Q: The target is a protein phosphatase 2C domain-containing protein: MWQSIGQSVQGQSHAAKNEPCQDSKAVRVLGDGATLVACVADGAGSAKHSDLGSSIACDTVAEKSEELFEADPALNSLDRQMVLDWCELIRARLFEEADRRECASRELATTLCAALLSADRAVFFQIGDGAIVLSSGGVQGVVFWPQSGEYANSTNFLTADDYADHLEFISIERPFTEVALLTDGIERIALSFEGQTPHAPFFQPLFNAIRSTAEPLALETELSKFLDSESVRVRSDDDKTLVLAAQVVAG

The starting minibinder is: MNFQVVISFRFYEEDGEPKAHALAYIVPLDNLGWDYDEDKITEIVMEVYQDDDGDLIAVAEYEDDDGDIYYIEANLNTFDVTVVSEDDLN

The predicted pose of the binder on its target:
């Protein structure tokens, strides 16, 4: 069964300006623990309502995932076209909110990273510069990394007219035991940019703690303290979001 | 053995051919906590090749402080890893 922890912490740059954390996350564990849905979203720093934008994106993914699971517990119908349909719903909700607030849609700009893992299938999709780390059996990889020659578009948002050109999607027809989703505020700590690989010493203790803890809420408090610590703050002053999940033996 | 092996990788493509960059981290069992000491972790750049099935296989050799030699092999497509000591291959 999946067990997860996740935290979003306000960055120093936003605290100094008395601004809220603009990152959001959502997690669902479905099917008596067998299916994980996780997403993170980074609201654009220049956007006036990016905290609302990121929360709409994550909440919509969670909502649509629950609806899909009830109709299709194996997630077999979740393909790139369905993800595009979900993204269009998110965009419609963002645009409606912008209209209600009488502002440009870019004021709700957000990225999105999402992972859905069932017993036999893993689905990932992403727009923007967050990251998803997939792990099993002591092997870890980054699902999507910016490709050579396209780095100018690494800040793509769901609100952009050409967002679909930059939406990354993959499905993998086998089980995995660990996953992490992160916004760019933690990437310089969690990833090795020289190798474009996960920094395994960062992730492995966290996955181990998730598997061994009897009190996941206490562990989330410790994660919050870590993300807000001086050792992390000196390396990043942006909002930081980290969602991690691991399969635990339930018996 | 008194260590855990964790392998970190990334797939990429070069001239239409699948490739990977892979690292093996050798983490002592007494260094697995959140407060781990980075200086106690050995990082090894792995050699990667494509097997007959088209999968990318990463390999490395590690010698511990006692002089014992271990061979590390991972299938990056299946996430399977094995670590065997030189003595076990006889």
């Amino acid at each position: 069964m999946w067990q997860s922890i996740g935290q979003s912490v306000q960055g120093q740059s936003h605290a100094a300006k008395n601004e809220p954390c603009q990152d959001s996350k959502a997690v669902r564990v479905l099917g008596d623990g067998a299916t994980l849905v996780a997403c993170v979203a980074d609201g654009a720093g220049s956007a006036k309502h990016s905290d609302l934008g990121s929360s709409i994106a994550c909440d919509t993914v969670a909502e649509k995932s629950e609806e899909l699971f009830e109709a299709d517990p194996a997630l077999n119908s979740l393909d790139r076209q369905m993800v595009l349909d979900w993204c269009e719903l998110i965009r419609a909700r963002l645009f409606e909110e912008a209209d209600r607030r009488e502002c440009a849609s870019r004021e709700l700009a957000t990225t999105l990273c999402a992972a859905l893992l069932s017993a036999d299938r893993a689905v990932f999709f992403q727009i923007g510069d967050g990251a998803i780390v997939l792990s099993s059996g002591g092997v870890q990889g980054v699902v999507f990394w910016p490709q050579s020659g396209e780095y100018a578009n690494s800040t793509n948002f769901l609100t952009a007219d050409d967002y679909a050109d930059h939406l990354e999607f993959i499905s993998i027809e086998r089980p995995f035991t660990e996953v992490a989703l992160l916004t760019d505020g933690i990437e310089r700590i969690a990833l090795s940019f020289e190798g474009q690989t996960p920094h395994a010493p960062f992730f492995q203790p966290l996955f181990n703690a998730i598997r061994s803890t009897a009190e996941p809420l206490a562990l989330e408090t410790e994660l919050s303290k870590f993300l807000d610590s001086e050792s992390v703050r000196v390396r990043s002053d942006d909002d930081k979001t980290l969602v991690l999940a691991a399969q635990v033996v339930a018996g | 053995m008194n260590f855990q092996v964790v392998i970190s990788f990334r797939f990429y493509e070069e001239d239409g051919e699948p490739k990977a960059h892979a690292l093996a981290y050798i983490v002592p069992l007494d260094n697995l906590g959140w407060d781990y000491d980075e200086d106690k972790i050995t990082e090894i750049v792995m050699e990667v090749y494509q097997d007959d099935d088209g999968d990318l296989i990463a390999v490395a050799e590690y010698e511990d402080d006692d002089g014992d030699i271990y061979y590390i092999e991972a299938n990056l497509n299946t996430f399977d890893v094995t670590v065997v000591s030189e003595d076990d291959l006889n």

A: All structures and changes in binding described here are predicted, not measured.

Q: Does R10E in the binder cost us any binding?

A: Yes, predicted binding drops. R10, on the binder's first strand, rests against target W145 and Q196 and hydrogen-bonds to Q196 and the G195 backbone. Glutamate keeps only the W145 contact, and binder H21 leaves target G195, suggesting a looser hold on this loop.

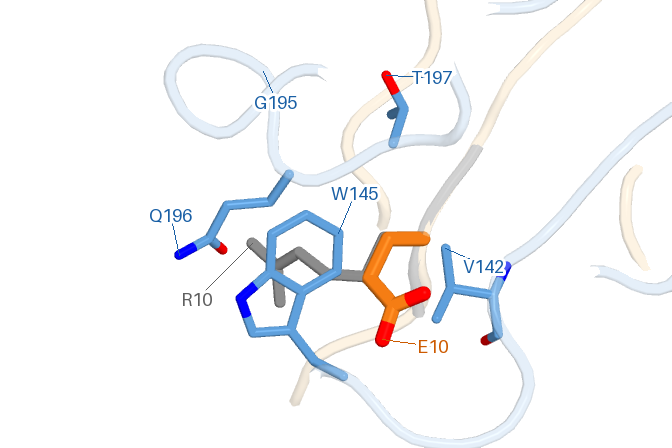
R10E beside target W145, G195 and Q196, with the old side chain gray, the new one orange and target residues blue. These views use one predicted model apiece and draw its polar contacts as dashes; the text counts only contacts that most of the models share.

Q: Before I order F79I, does it hurt binding?

A: Yes, predicted binding suffers badly. F79, on strand 7, lies against target L134, S135, S136, V139 and F176. Isoleucine reaches only S136 and V139, and binder T78 loses its backbone hydrogen bond to target R174. The shorter, branched side chain probably underfills the site.

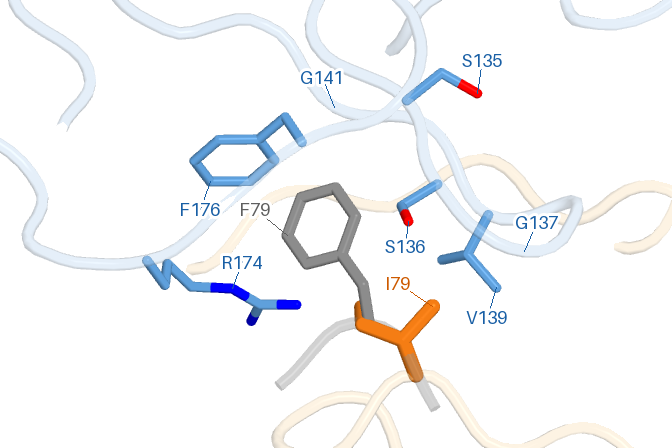
F79I near target S136, V139, R174 and F176.

Q: How does R10I compare with the parent sequence, still the starting design?

A: It probably matches it. Isoleucine gives up arginine's hydrogen bonds but touches target W145, Q196 and T197, so packing may compensate. The substitution is not kept.

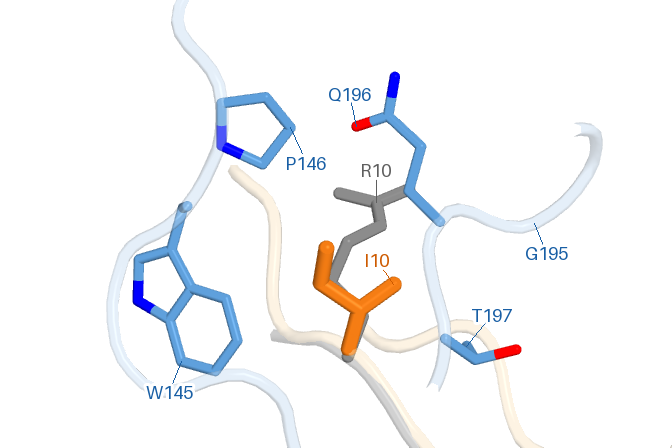
R10I beside target W145, Q196 and T197.

Q: Does R10V/L76F cost any binding?

A: Yes, a large loss is predicted. Valine touches target Q196 and T197 but loses W145 and the hydrogen bonds. In a binder loop, F76 settles against target V139, which leucine only grazes, while binder F79 loses target S135. Either substitution could be responsible.

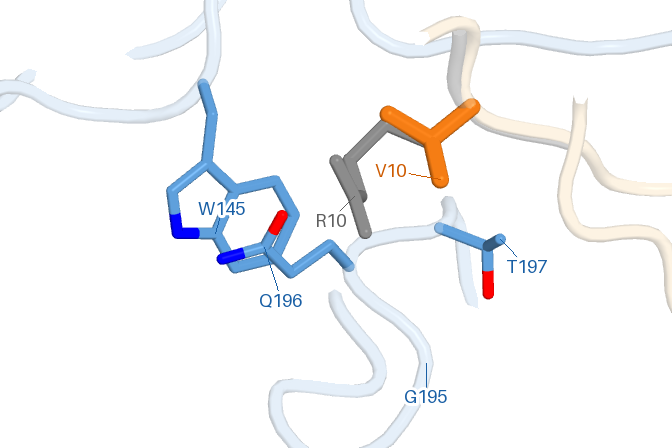
R10V beside target W145, Q196 and T197.

Q: Before Y25N/F79T goes on the order sheet, does it hurt?

A: Yes, modelled binding is far weaker. On strand 2, N25 keeps target A200 but loses the tyrosine's contact with P201. T79 reaches only target S136 and V139, and binder T78's bond to R174 disappears. The resemblance to F79I suggests underfilling again, though Y25N may contribute.

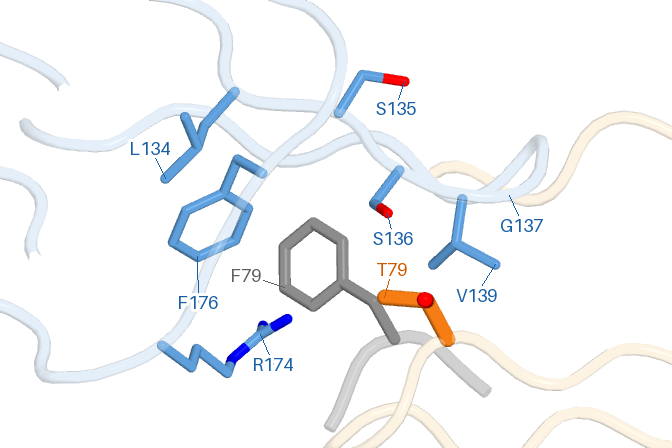
F79T among target L134, S136, V139 and F176.

Q: Evaluate N77Y against the parent sequence.

A: It probably underperforms by a wide margin. This binder loop residue goes from brushing target R174 to making a backbone hydrogen bond with it, so the contacts do not explain the loss.

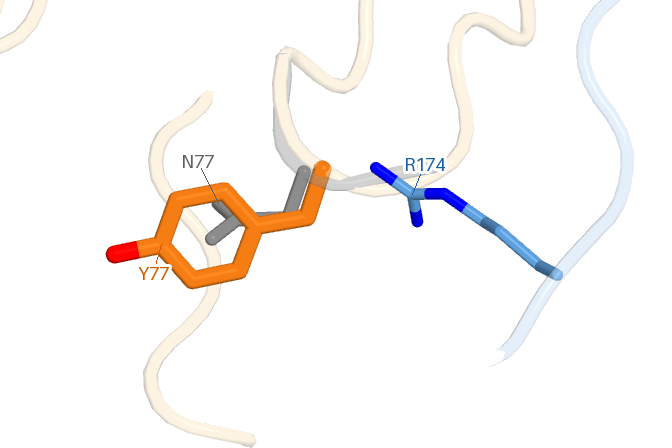
N77Y beside target R174.

Q: Is there a binding cost to F9H/M46A?

A: No, predicted binding holds, and the parent sequence stays. H9 preserves strand 1's backbone hydrogen bond to target Q140, perhaps why losing the V139 contact is tolerated. Binder loop position 46 has no lasting target contact either way. Binder V81 gains target G138, while binder H21 and Y36 lose G195 and F202, respectively.

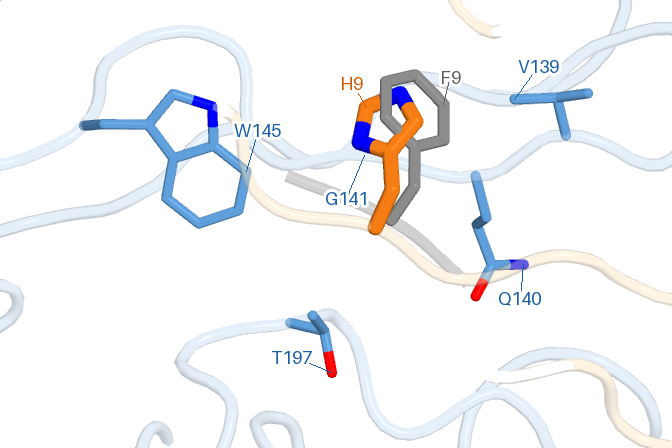
F9H alongside target V139, Q140 and G141.

Q: If I order I7E/S8T, does binding suffer?

A: Yes, severely, according to the prediction. In the parent sequence, I7 pairs its backbone with target G138 and Q140 and leans on V139, while S8 hydrogen-bonds to the target P198 backbone. The variant cannot be placed reliably, so its contacts are unknown. A charge beside V139 or crowding at position 8 might disturb the pairing.

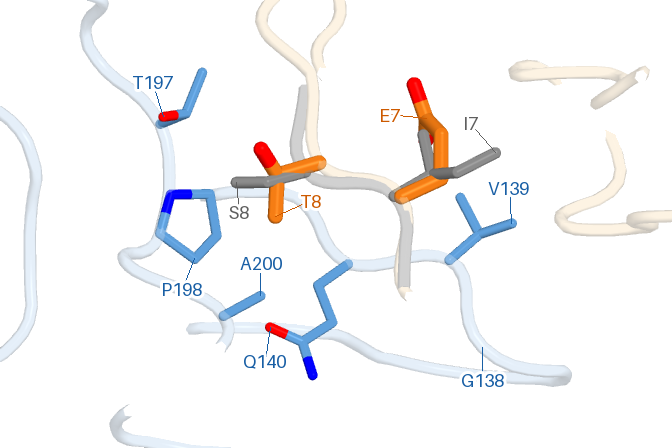
I7E/S8T near target G138, V139, Q140 and P198.

Q: How does R10N/W34Y measure up?

A: It probably outperforms the parent sequence, and replaces it. N10 touches target W145 and T197 and hydrogen-bonds to the Q196 backbone. In a binder loop, W34 contacts target P205, L206, L219, E222, L223 and F226, whereas Y34 meets just P205 and A209. Binder H21 also loses target G195. The contacts do not readily explain the gain, and neither substitution can take sole credit.

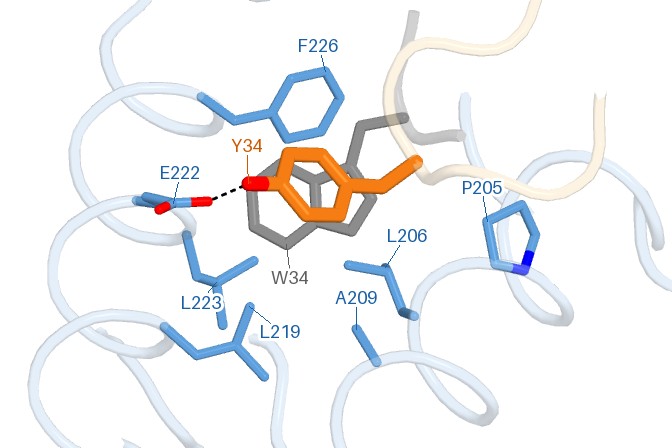
W34Y near target P205, A209, L219 and F226.

Q: Does E38Y cost anything on that background?

A: Yes, binding is expected to fall. Binder loop residue E38 hydrogen-bonds to target H199, while tyrosine lies against P201 instead, and binder V81 loses target V139. A polar link to H199 seems worth more than the new packing.

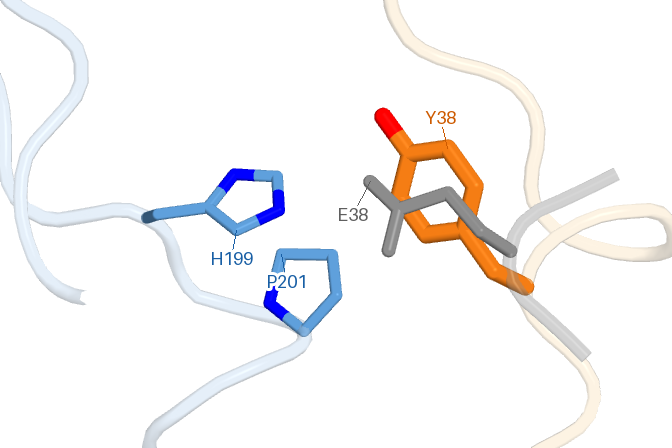
E38Y beside target H199 and P201.

Q: Before I add S8G to the order, does it hurt?

A: No, it is predicted to help, and it is carried forward. Glycine gives up serine's hydrogen bond to target P198 and only skims the surface. Binder Y36 gains a hydrogen bond to target H199 and binder E38 nestles against that histidine, although binder V6 loses target Q140. Removing the side chain may let neighboring residues settle better.

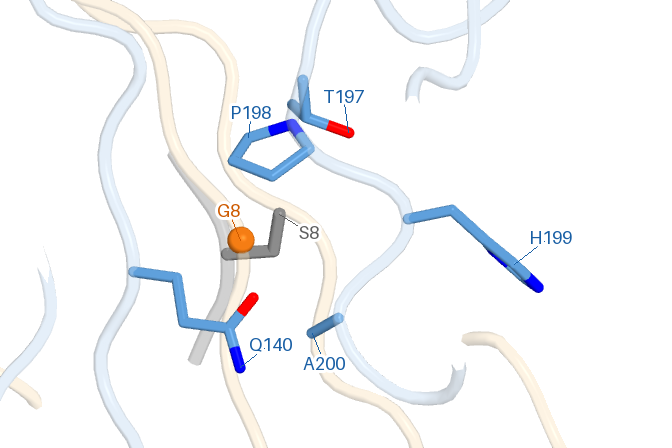
S8G near target Q140, P198 and H199.

Q: Evaluate V6L/V81L against the updated parent sequence.

A: It probably does better, and both substitutions are kept. The leucines retain the valines' partners: target G138, A200 and Q204 for position 6 on strand 1, and V139 for position 81 on strand 7. Binder Y25 gains a hydrogen bond to the target P198 backbone. Longer side chains may fit more snugly, but this round cannot separate their effects.

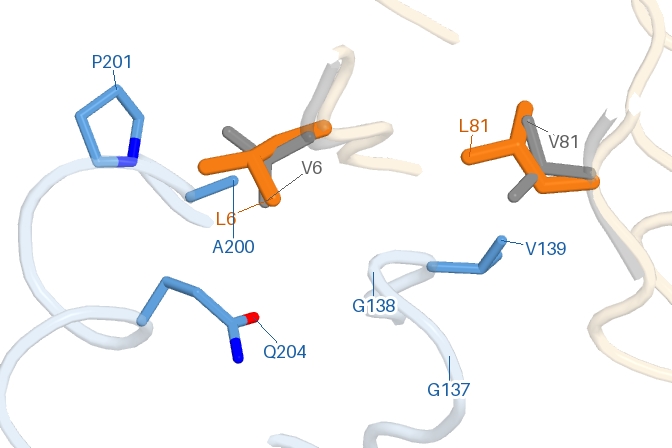
V6L/V81L beside target G138, V139, A200 and Q204.

Q: Do we lose binding with G8A/V59E?

A: No, computed binding holds, though the pair is not adopted. A8 touches target P198, and position 59, on strand 5, makes no persistent target contact before or after. Binder L6 loses target G138, and binder Y25 and T78 lose their hydrogen bonds to the target, without an evident penalty.

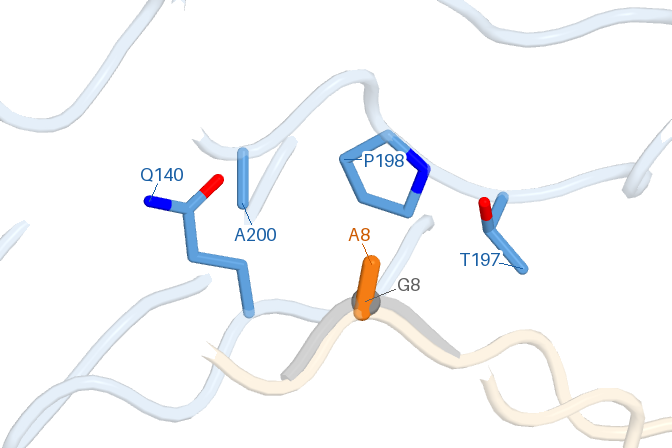
G8A near target Q140, T197 and P198.

Q: Would ordering H21Y mean weaker binding?

A: No, it is predicted to be essentially neutral, so H21 stays. This strand 2 position shifts from target Q196 to G195, while binder N10 trades packing against target W145 for Q196. The exchanges may cancel out.

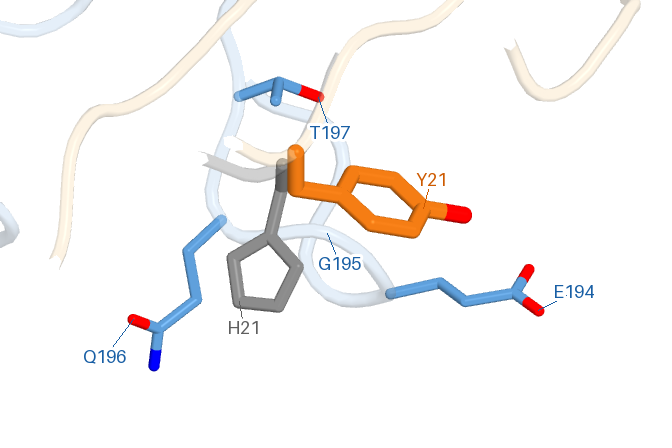
H21Y beside target G195 and Q196.

Q: How does F79M/L81M compare with the parent sequence?

A: It probably ties, and is not retained. M79 reaches all of phenylalanine's partners, M81 keeps target V139, and binder N77 gains a backbone hydrogen bond to target R174. Long, flexible methionine seems to fill a site that isoleucine and threonine cannot.

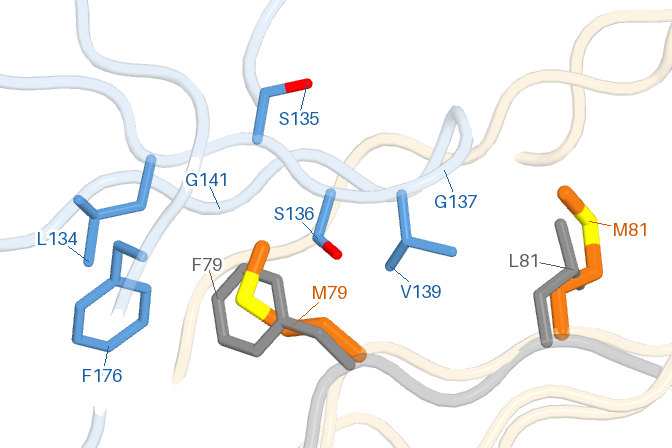
F79M/L81M among target L134, S136, V139 and F176.

Q: Does H21K cost us anything?

A: No, modelled binding is steady. Lysine keeps the contact with target Q196 and adds a hydrogen bond to it, and binder N10 picks up target V142. The additions bring no clear benefit, so the parent sequence stands.

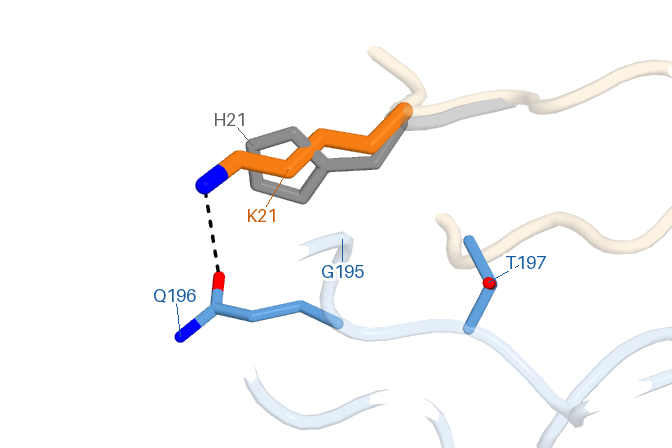
H21K beside target G195, Q196 and T197.

Q: Before I order L6F/E38N, does it do any harm?

A: No, predicted binding is about the same, and the pair is left out. F6 meets target G138, A200 and Q204 as leucine does, and binder Y25 gains a hydrogen bond to target T197. N38 loses glutamate's packing against target H199 but keeps the hydrogen bond, suggesting the charge is dispensable.

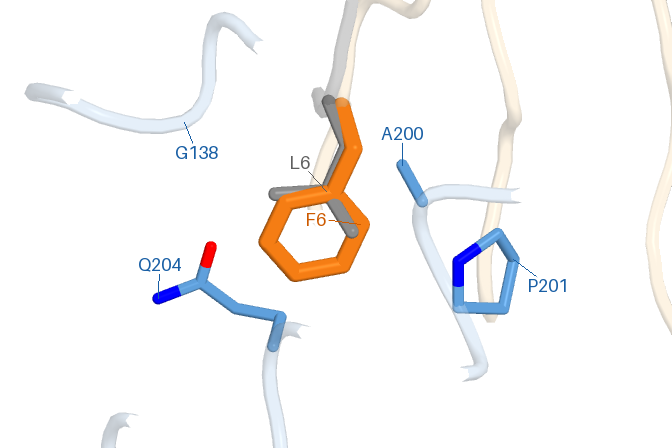
L6F near target G138, A200 and Q204.

Q: Which design comes out best overall?

A: The one carrying V6L/S8G/R10N/W34Y/V81L, which has a confidently modelled interface and is predicted to bind far better than the start: MNFQVLIGFNFYEEDGEPKAHALAYIVPLDNLGYDYDEDKITEIVMEVYQDDDGDLIAVAEYEDDDGDIYYIEANLNTFDLTVVSEDDLN

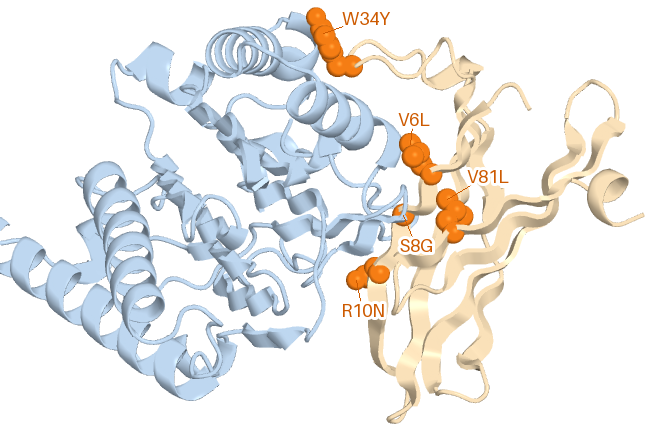
The whole final complex, with the target pale blue, the binder pale orange and side chains that differ from the start as orange spheres.

Q: What does this target want from a binder?

A: The predictions favor a strand whose backbone, at binder positions 7 and 9, pairs with target G138, Q140 and V142. Between those positions, glycine beats serine, and alanine appears tolerated. Binder position 79 needs a hydrophobic side chain that reaches target L134 and F176, such as phenylalanine or methionine. Leucines at binder positions 6 and 81 are favored as a pair over valines.

Along target H199 to P205, the best design presents tyrosines at 25, 34 and 36, plus a hydrogen-bond partner for H199 at 38. Binder position 10, near target W145 and Q196, accepts arginine or isoleucine, with asparagine favored in combination with Y34. Position 21 is permissive.

The predictions argue against short, branched side chains at binder position 79, glutamate at 10, and tyrosine at 38 or 77, as well as the combinations I7E/S8T and R10V/L76F.